# Reading the interface between a minibinder and a Fibrobacter restriction endonuclease

The starting design is a 65-residue minibinder that lays its first and third helices against a mostly helical surface of its target, a restriction endonuclease from an unclassified Fibrobacter. The target sequence may be just one domain of the enzyme.

Target: MTSKWMTENEKTALKASMDKLAGLRALKNTENVYDAFDAYKNFKDAIGNYNSDMAYISCLMAKKWLIKRFGNHVSDSLDVSQKSQSAKGFDIELRECDIVGEIKNTVPCKKKDDGFGAQQIASIDSDLQKLRNSGVKNKFFFVTDKKCFDNLKDEKFKQKLKGIELVPLFNEKEA

Starting design: MSFNELFDRFLDIAESGDFTAEELDSLADDMEEYIRKNRDDDSPEVSFIVGARVFLKYLRRVLFE

The predicted pose of the binder on its target:
């Protein structure tokens, strides 16, 4: 039995996520694969599905942070397993407590300076604009990568982050 | 430790649902060592272990912290 701060739906969704990952064992049973290409393709597809599991557990990490910030009533009020399918929805949405948040898993792609590429900046700008336009008092931008966090502290993002709290989901001691 | 051994241990964790924080930490540490030894390898195997290690770190914090 798991953490008391999670809803039953969130526990069920985490279990389902882990069961999906356990299903990757089927890739080992393709030893008689007619060619290595199909095994490789299935593995690459499985990695793509794995990214959605990373997104979900990142939402659980964000909820845990919000409980610490706003108190235990968040644990009962927020359920991150039931996300909106709308492009206009937020990763974290608890409007009765005036809370919205977006979670960004971006790892800066420029090798020379660990900076953002143009497409990464556009995606970040879109998320920040959505947060600014929400009309919600407490706006959070959660990031999972230290280099991303460090880049967002650059002066060029100061105005874009006005009214938005930048939150690291990584352990700063581990970074 | 080999990819297949790390992969098996990860799948056992995912299937079991009955593990300790120490088991998660031990596997993540072994994955970190594998990543270190294969840092210039672009293979799907290394890519998986990179992600799996992070997943285990988050799982550890979600369930035990």
């Amino acid at each position: 039995m798991t953490s008391k701060w999670m809803t039953e739906n969130e526990k069920t969704a985490l279990k389902a996520s882990m069961d999906k990952l356990a299903g990757l064992r089927a890739l080992k049973n393709t030893e008689n694969v007619y060619d290595a290409f199909d095994a490789y393709k299935n593995f690459k597809d499985a990695i793509g599905n794995y990214n959605s599991d990373m997104a979900y557990i990142s939402c659980l990490m964000a909820k845990k942070w919000l409980i610490k910030r706003f108190g235990n009533h968040v644990s009962d009020s927020l359920d991150v397993s039931q996300k909106s399918q709308s492009a206009k929805g937020f990763d974290i949405e608890l409007r009765e407590c005036d809370i919205v948040g977006e979670i960004k898993n971006t790892v800066p792609c420029k090798k020379k300076d660990d900076g953002f590429g143009a497409q990464q900046i556009a995606s970040i700008d879109s998320d920040l604009q959505k947060l600014r336009n929400s009309g919600v008092k407490n706006k959070f931008f959660f990031v999972t990568d230290k280099k991303c966090f460090d880049n967002l502290k650059d002066e060029k993002f100061k105005q874009k982050l006005k009214g938005i709290e930048l939150v690291p989901l990584f352990n700063e001691k581990e970074a | 430790m080999s990819f297949n051994e790390l992969f098996d241990r990860f799948l056992d964790i995912a299937e079991s649902g009955d593990f300790t924080a120490e088991e998660l930490d031990s596997l993540a540490d072994d994955m970190e060592e594998y990543i270190r030894k294969n840092r210039d390898d672009d293979s799907p195997e290394v890519s998986f272990i990179v992600g799996a290690r992070v997943f285990l770190k988050y799982l550890r914090r979600v369930l035990f912290e």

On binder helix 1, Phe7, Phe10, Leu11 and Ala14 cover the target's stretch from Leu21 to Lys28, while the binder's Asp8, Asp12 and Glu15 form salt bridges with target Arg25. On binder helix 3, Phe48, Phe55, Tyr58, Leu59 and Val62 follow a nonpolar track that includes target Phe43, Ile57, Met61 and Trp5.

All structures and effects described here come from computation, not experiment. Each mutant is built on the best design so far and compared with it.

## 1. A52F/V62N

Does A52F/V62N raise, lower or preserve binding to the target?

Prediction: It should lower it sharply. Originally, the backbone of binder Ala52 hydrogen-bonds to target Tyr50, and binder Val62 nestles against target Trp5, Leu60 and Met61. The mutant cannot be placed reliably, so its contacts are unknown. Polar asparagine may suit that oily pocket poorly, or phenylalanine may crowd the interface. Neither swap is kept.

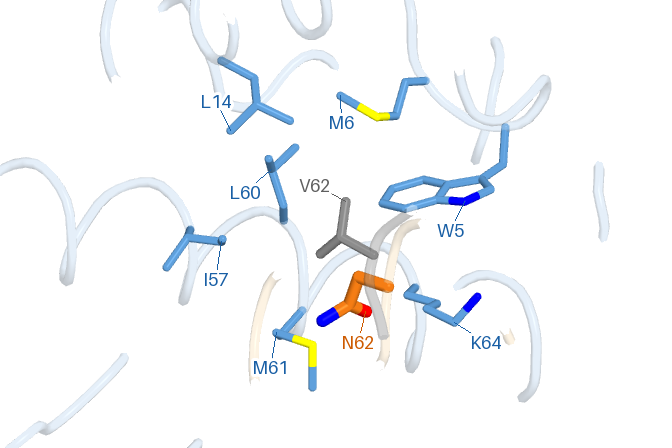
V62N, laid onto the earlier design's pose near target Trp5, Leu60 and Met61, with the old side chain gray, the new one orange and target residues blue. Throughout, dashed lines are the polar contacts of just the one model drawn; the text goes by what most predictions agree on, which may be fewer bonds.

## 2. F10T/L11W

Could F10T/L11W weaken the interaction with the target?

Prediction: Yes, it likely weakens it greatly. Binder Phe10 rests on target Leu21, and binder Leu11 fits among target Ala22, Leu24 and Arg25. No dependable arrangement emerges for the mutant. Threonine may cover too little surface, and tryptophan may need too much room. The starting design stays.

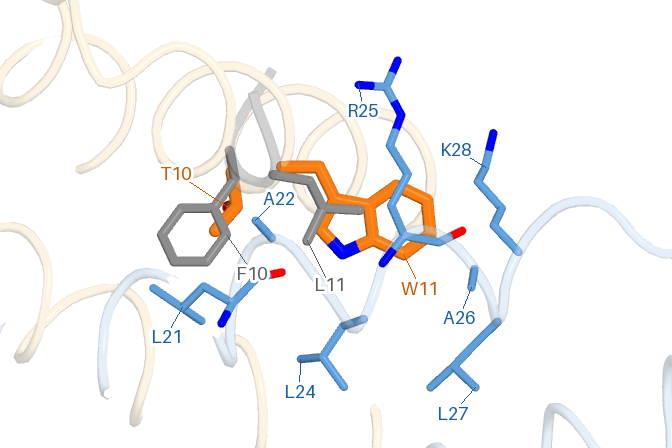
F10T and L11W beside target Leu21, Ala22, Leu24 and Arg25.

## 3. E15F/E45R

Does E15F/E45R damage the interface?

Prediction: Yes, binding likely suffers badly. Binder position 15 trades its salt bridge with target Arg25 for a glancing touch on Ala22. On helix 3, Glu45 only grazes target Phe43, whereas arginine reaches target Tyr34. Binder Tyr58 also gains a hydrogen bond to the backbone of target Thr144. The lost charge pair plausibly outweighs these gains, and the mutant is dropped.

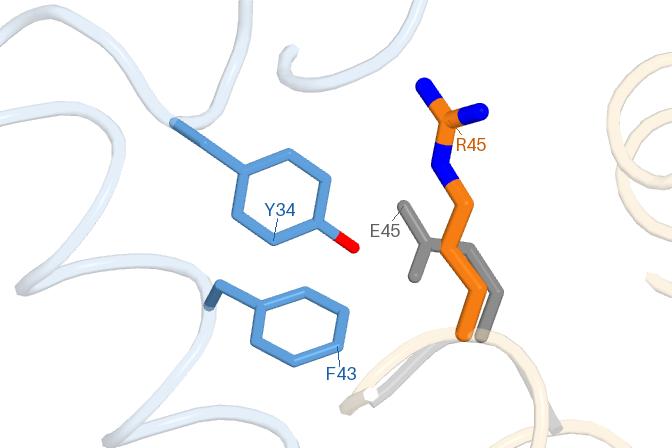
E45R with target Tyr34 and Phe43.

## 4. F10M/V62S

Does F10M/V62S raise, lower or preserve binding?

Prediction: A steep drop is expected. The swaps replace the ring on target Leu21 and the valine beside target Trp5, and the resulting complex is too uncertain to read. Serine, like asparagine, may be too polar at binder position 62, although methionine could share the blame. Both are discarded.

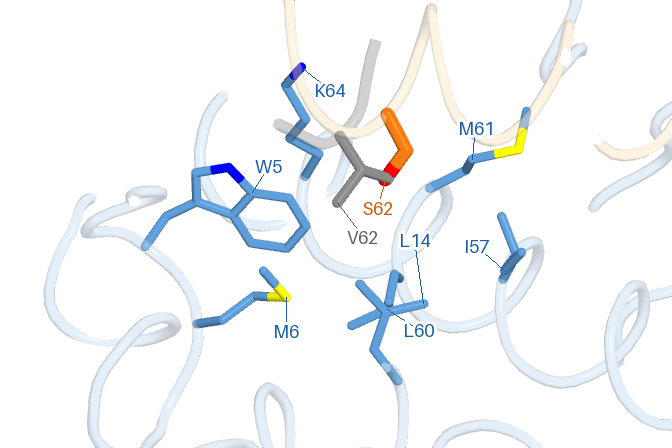
V62S among target Trp5, Leu60, Met61 and Lys64.

## 5. A14Y/Y58I

Could A14Y/Y58I weaken the interaction?

Prediction: Yes, probably severely. Binder Ala14 sits against target Leu21 and Ala22, while binder Tyr58 lies across target Ile57 and Met61. Without a trustworthy placement for the mutant, the cause is a guess: tyrosine may overfill the first site, or isoleucine may fall short in the second. Neither is retained.

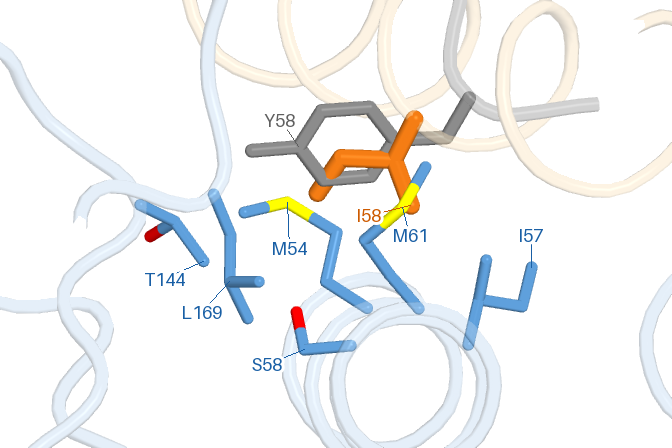
Y58I facing target Met54, Ile57 and Met61.

## 6. E15L/F48Y

Would E15L/F48Y harm the interface?

Prediction: Yes, binding likely suffers heavily. Leucine cannot reproduce the salt bridge from binder Glu15 to target Arg25. Tyrosine adds a hydroxyl where binder Phe48 meets target Leu24 and Phe43, and burying it could be costly. The mutant's position on the target is unresolved, so both explanations are tentative. The starting design stands.

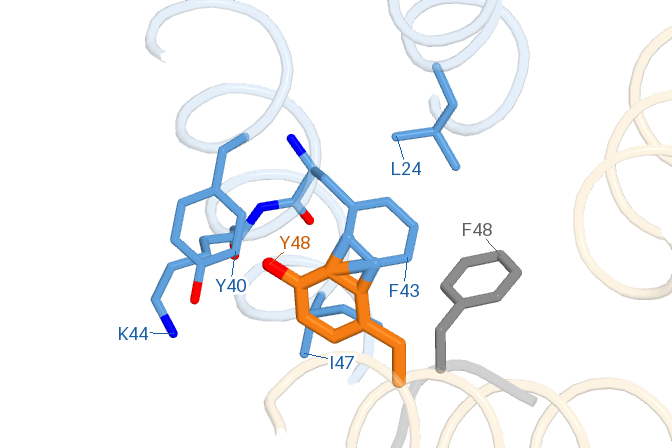
F48Y near target Leu24, Phe43 and Ile47.

## 7. F10L/E15R

Does F10L/E15R raise, lower or preserve binding?

Prediction: It should lower it. Leucine at binder position 10 still touches target Leu21, and helix 1 gains some packing nearby. However, binder Arg15 puts a positive charge beside target Arg25. Turning attraction into repulsion is the likeliest cause, and the pair is set aside.

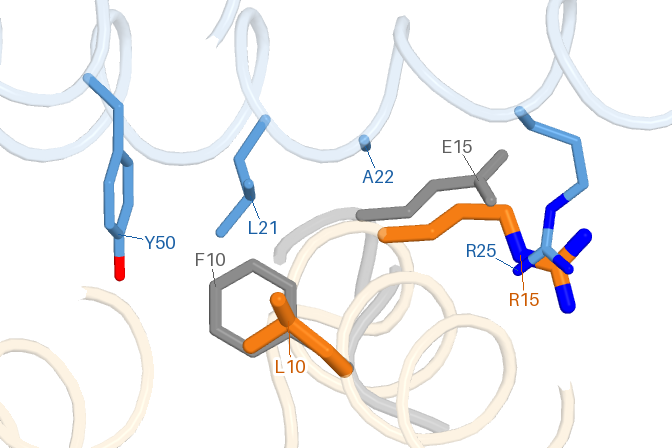
F10L and E15R with target Leu21, Ala22 and Arg25.

## 8. A14L/E65D

Could A14L/E65D weaken the interaction?

Prediction: Unlikely; it should stay similar. Binder Leu14 keeps target Leu21 and reaches Met18 in place of Ala22, but binder Phe10 loses its hold on that same leucine. At the binder's tail, Asp65 only brushes target Lys64, whose hydrogen bond passes to the backbone of binder Val62. Gains and losses seem to cancel, and the starting design remains the best so far.

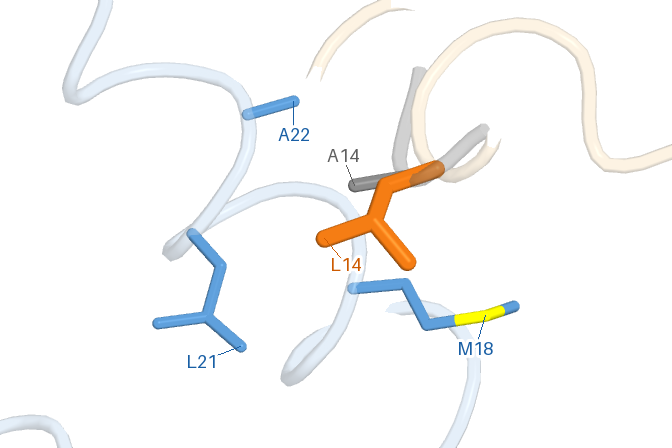
A14L beside target Met18, Leu21 and Ala22.

## 9. G51S/Y58V

Does G51S/Y58V damage the interface?

Prediction: Yes, binding likely suffers. The backbone of binder Gly51 hydrogen-bonds to target Tyr50, whereas serine finds no lasting partner. Valine at binder position 58 keeps target Ile57 but no longer reaches Met61. Thinner contact along helix 3 probably explains the decline. Neither swap carries forward.

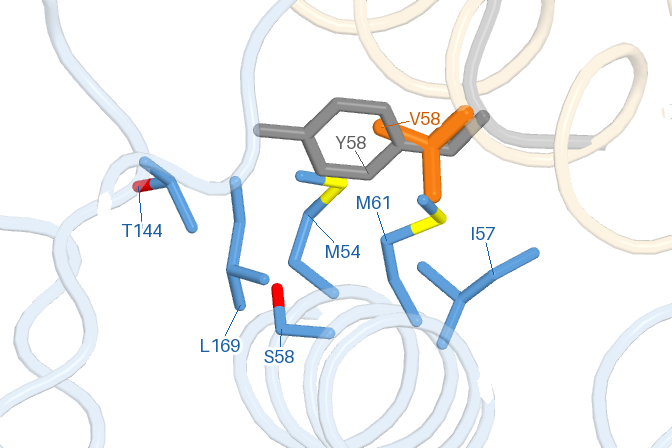
Y58V opposite target Ile57, Ser58 and Met61.

## 10. R61W/V62I

Does R61W/V62I raise, lower or preserve binding?

Prediction: It should preserve it. Binder Trp61 stays on target Met61 but gives up arginine's hydrogen bond to the backbone of target Leu169. Binder Ile62 retains valine's nonpolar partners and adds target Ile57. Both new residues bond to target Lys64 through their backbones, while the bond to target Ser3 disappears. The pocket appears to accept a slightly larger nonpolar group, but with no clear gain the pair is not adopted.

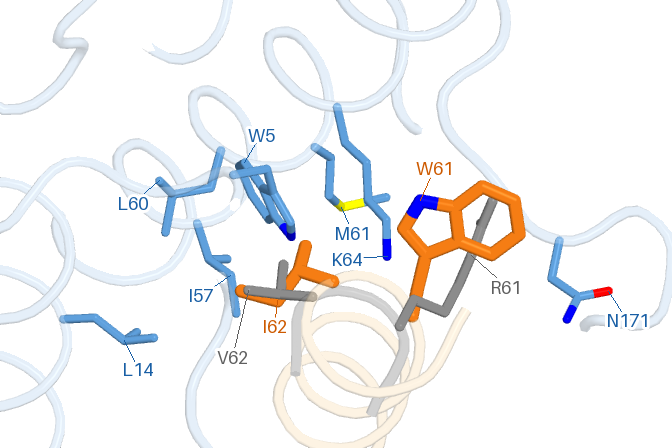
R61W and V62I with target Trp5, Ile57, Met61 and Lys64.

## 11. E45I/F55L

Could E45I/F55L weaken the interaction?

Prediction: Yes, it likely does. Binder Ile45 settles onto target Phe43, which glutamate only skims. Binder Leu55 keeps target Leu21 and Ile57 but exchanges Asp53 and Met54 for Met18 and Tyr50. Binder Phe19 and Leu59 lose packing, and binder Glu65 nears the like charge of target Glu174. Removing the ring may unsettle its surroundings. The mutant is dropped.

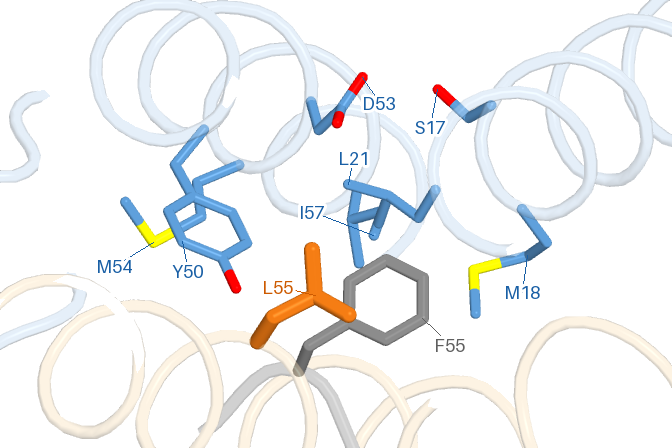
F55L amid target Met18, Leu21, Tyr50 and Ile57.

## 12. F7Q/F55H

Would F7Q/F55H harm the interface?

Prediction: Yes, binding likely suffers greatly. Binder Gln7 hydrogen-bonds to target Lys28 but loses phenylalanine's contact with target Leu24. Binder His55 remains between target Leu21 and Ile57, while binder Leu59 parts from target Leu14 and Ile57. New hydrogen bonds apparently fail to repay the loss of two nonpolar rings. Neither swap is kept.

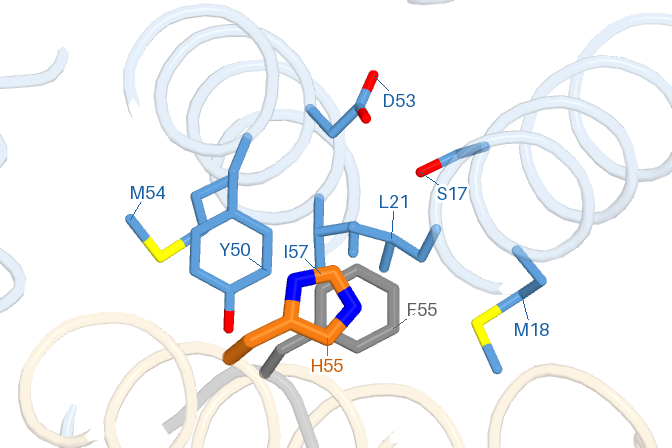
F55H with target Leu21, Tyr50, Met54 and Ile57.

## 13. F7E/V62I

Does F7E/V62I raise, lower or preserve binding?

Prediction: It is expected to lower it. Binder Glu7 forms a salt bridge with target Lys28 but lets go of Leu24. Binder Ile62 again adds contact with target Ile57. Because V62I is tolerated in mutant 10, suspicion falls on the loss of binder Phe7. The starting design stays.

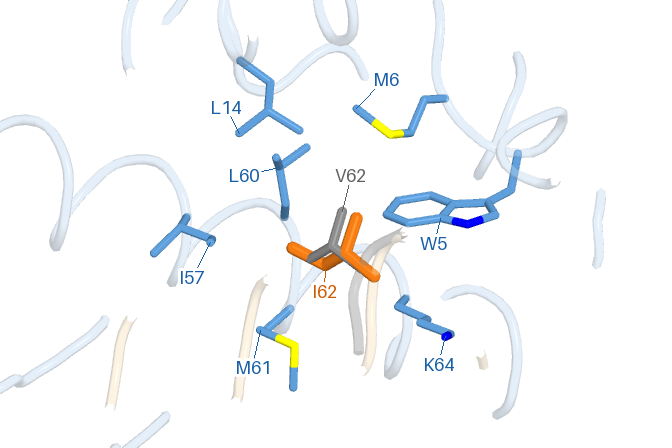
V62I among target Trp5, Ile57, Leu60 and Met61.

## 14. F10Y/L11F

Could F10Y/L11F weaken the interaction?

Prediction: Yes, likely by a wide margin. Binder Tyr10 still meets target Leu21. Binder Phe11 keeps target Ala22 and Arg25 but misses Leu24, and distant binder Val62 slips off target Met61. The larger side chains may shift the whole binder, though these modest contact changes do not fully explain so large a drop. Both swaps are discarded.

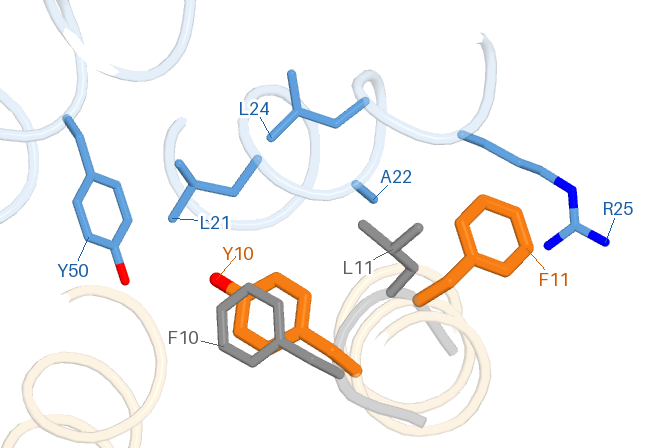
F10Y and L11F near target Leu21, Ala22, Leu24 and Arg25.

## 15. G51F/Y58R

Does G51F/Y58R damage the interface?

Prediction: No, it likely benefits binding. Where glycine offers only a backbone hydrogen bond, binder Phe51 presses against target Leu21, Tyr50 and Met54. Binder Arg58 keeps tyrosine's contacts with target Ile57 and Met61, adds Met54 and Thr144, and hydrogen-bonds to target Ser58.

The binder's backbone bonds to target Tyr50 are lost, but the ring plausibly fills an empty nonpolar space, while arginine combines a long stem for packing with a polar tip. Neither swap is tested alone, so the credit belongs to the pair. This mutant becomes the best design so far.

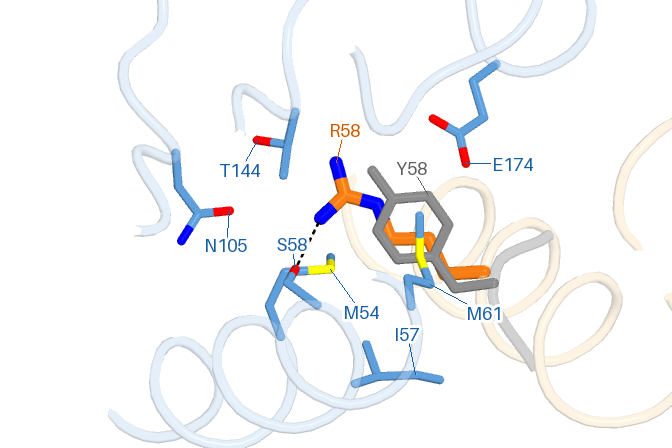
Y58R with target Met54, Ile57, Ser58, Met61 and Thr144.

## 16. F55L/L63M

Added to G51F/Y58R, does F55L/L63M raise, lower or preserve binding?

Prediction: It should lower it sharply. Binder Met63 touches target Met1 just as leucine does. Binder Leu55 gains target Met54 but loses Met18 and Asp53, and binder Arg58 and Leu59 both leave target Ile57. As in mutant 11, the ring at binder position 55 may help seat its neighbors. The G51F/Y58R design stands.

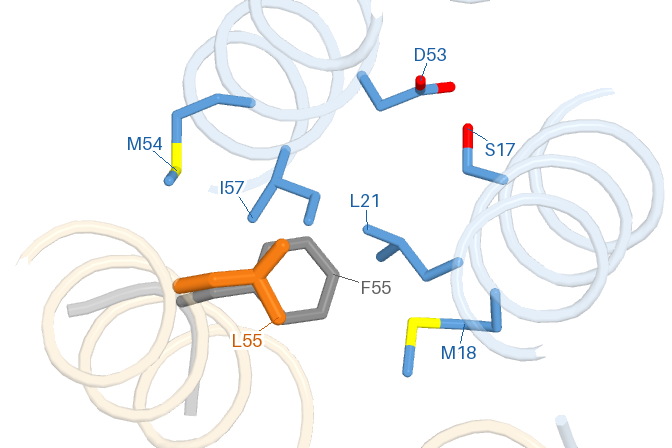
F55L beside target Met18, Leu21, Asp53, Met54 and Ile57.

## 17. F55Y/K57R

Could adding F55Y/K57R to G51F/Y58R weaken the interaction?

Prediction: Unlikely; it should strengthen it. Binder Tyr55 leaves target Met18 but keeps a ring against Leu21, Asp53 and Ile57, and adds a hydrogen bond to target Ser17. Binder Arg57 extends lysine's contact with target Glu174 to Lys173. Binder Arg53 and Arg58 also reach that glutamate, although binder Arg61 loses some packing. The new hydroxyl, closer engagement of the target's tail, or both may account for the gain. Both swaps are kept.

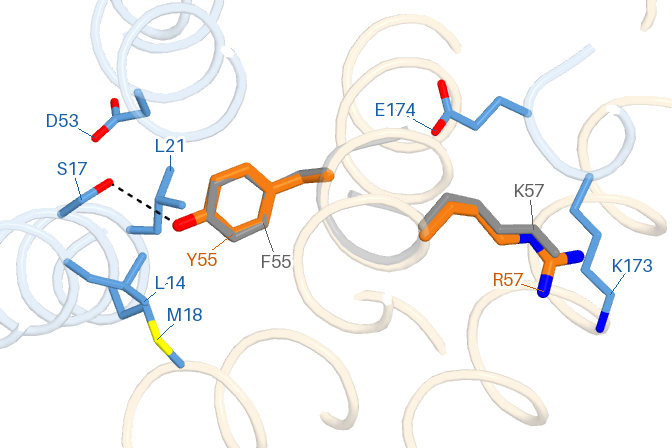
F55Y and K57R with target Ser17, Leu21, Asp53, Lys173 and Glu174.

## What this target wants from a binder

The best design overall carries G51F/F55Y/K57R/Y58R and is predicted to bind far better than the start, with a confidently modelled interface.

Final design: MSFNELFDRFLDIAESGDFTAEELDSLADDMEEYIRKNRDDDSPEVSFIVFARVYLRRLRRVLFE

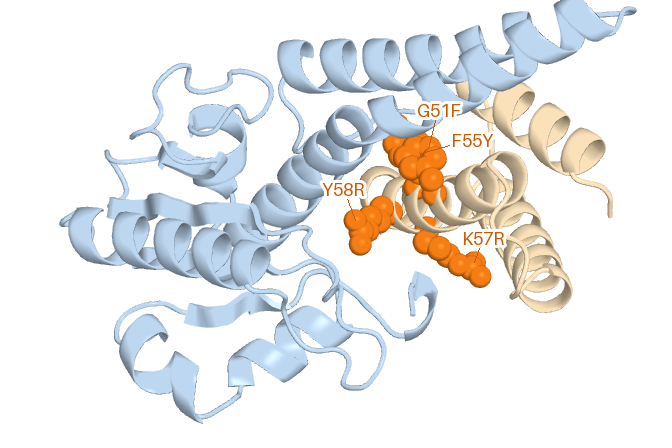
The final complex, with the target pale blue, the binder pale orange and side chains that differ from the start as orange spheres.

Because the swaps all come in pairs, preferences at single positions are inferences. On binder helix 1, the predictions favor keeping Phe7, Phe10 and Leu11 over target Leu21 and Leu24, with acidic side chains, notably the binder's Glu15, facing target Arg25.

On binder helix 3, they favor phenylalanine at 48 and 51, and a six-membered ring at 55, where tyrosine can also reach target Ser17. Binder position 58 suits a long side chain with a polar tip, and 62 suits valine or isoleucine. In the final model, binder arginines at 53, 57, 58 and 61 gather around target Glu174.

The predictions argue against giving the binder polar residues at 7 or 62, aromatic bulk at 11, a nonpolar or positive residue at 15, leucine or histidine at 55, or a short branched side chain at 58.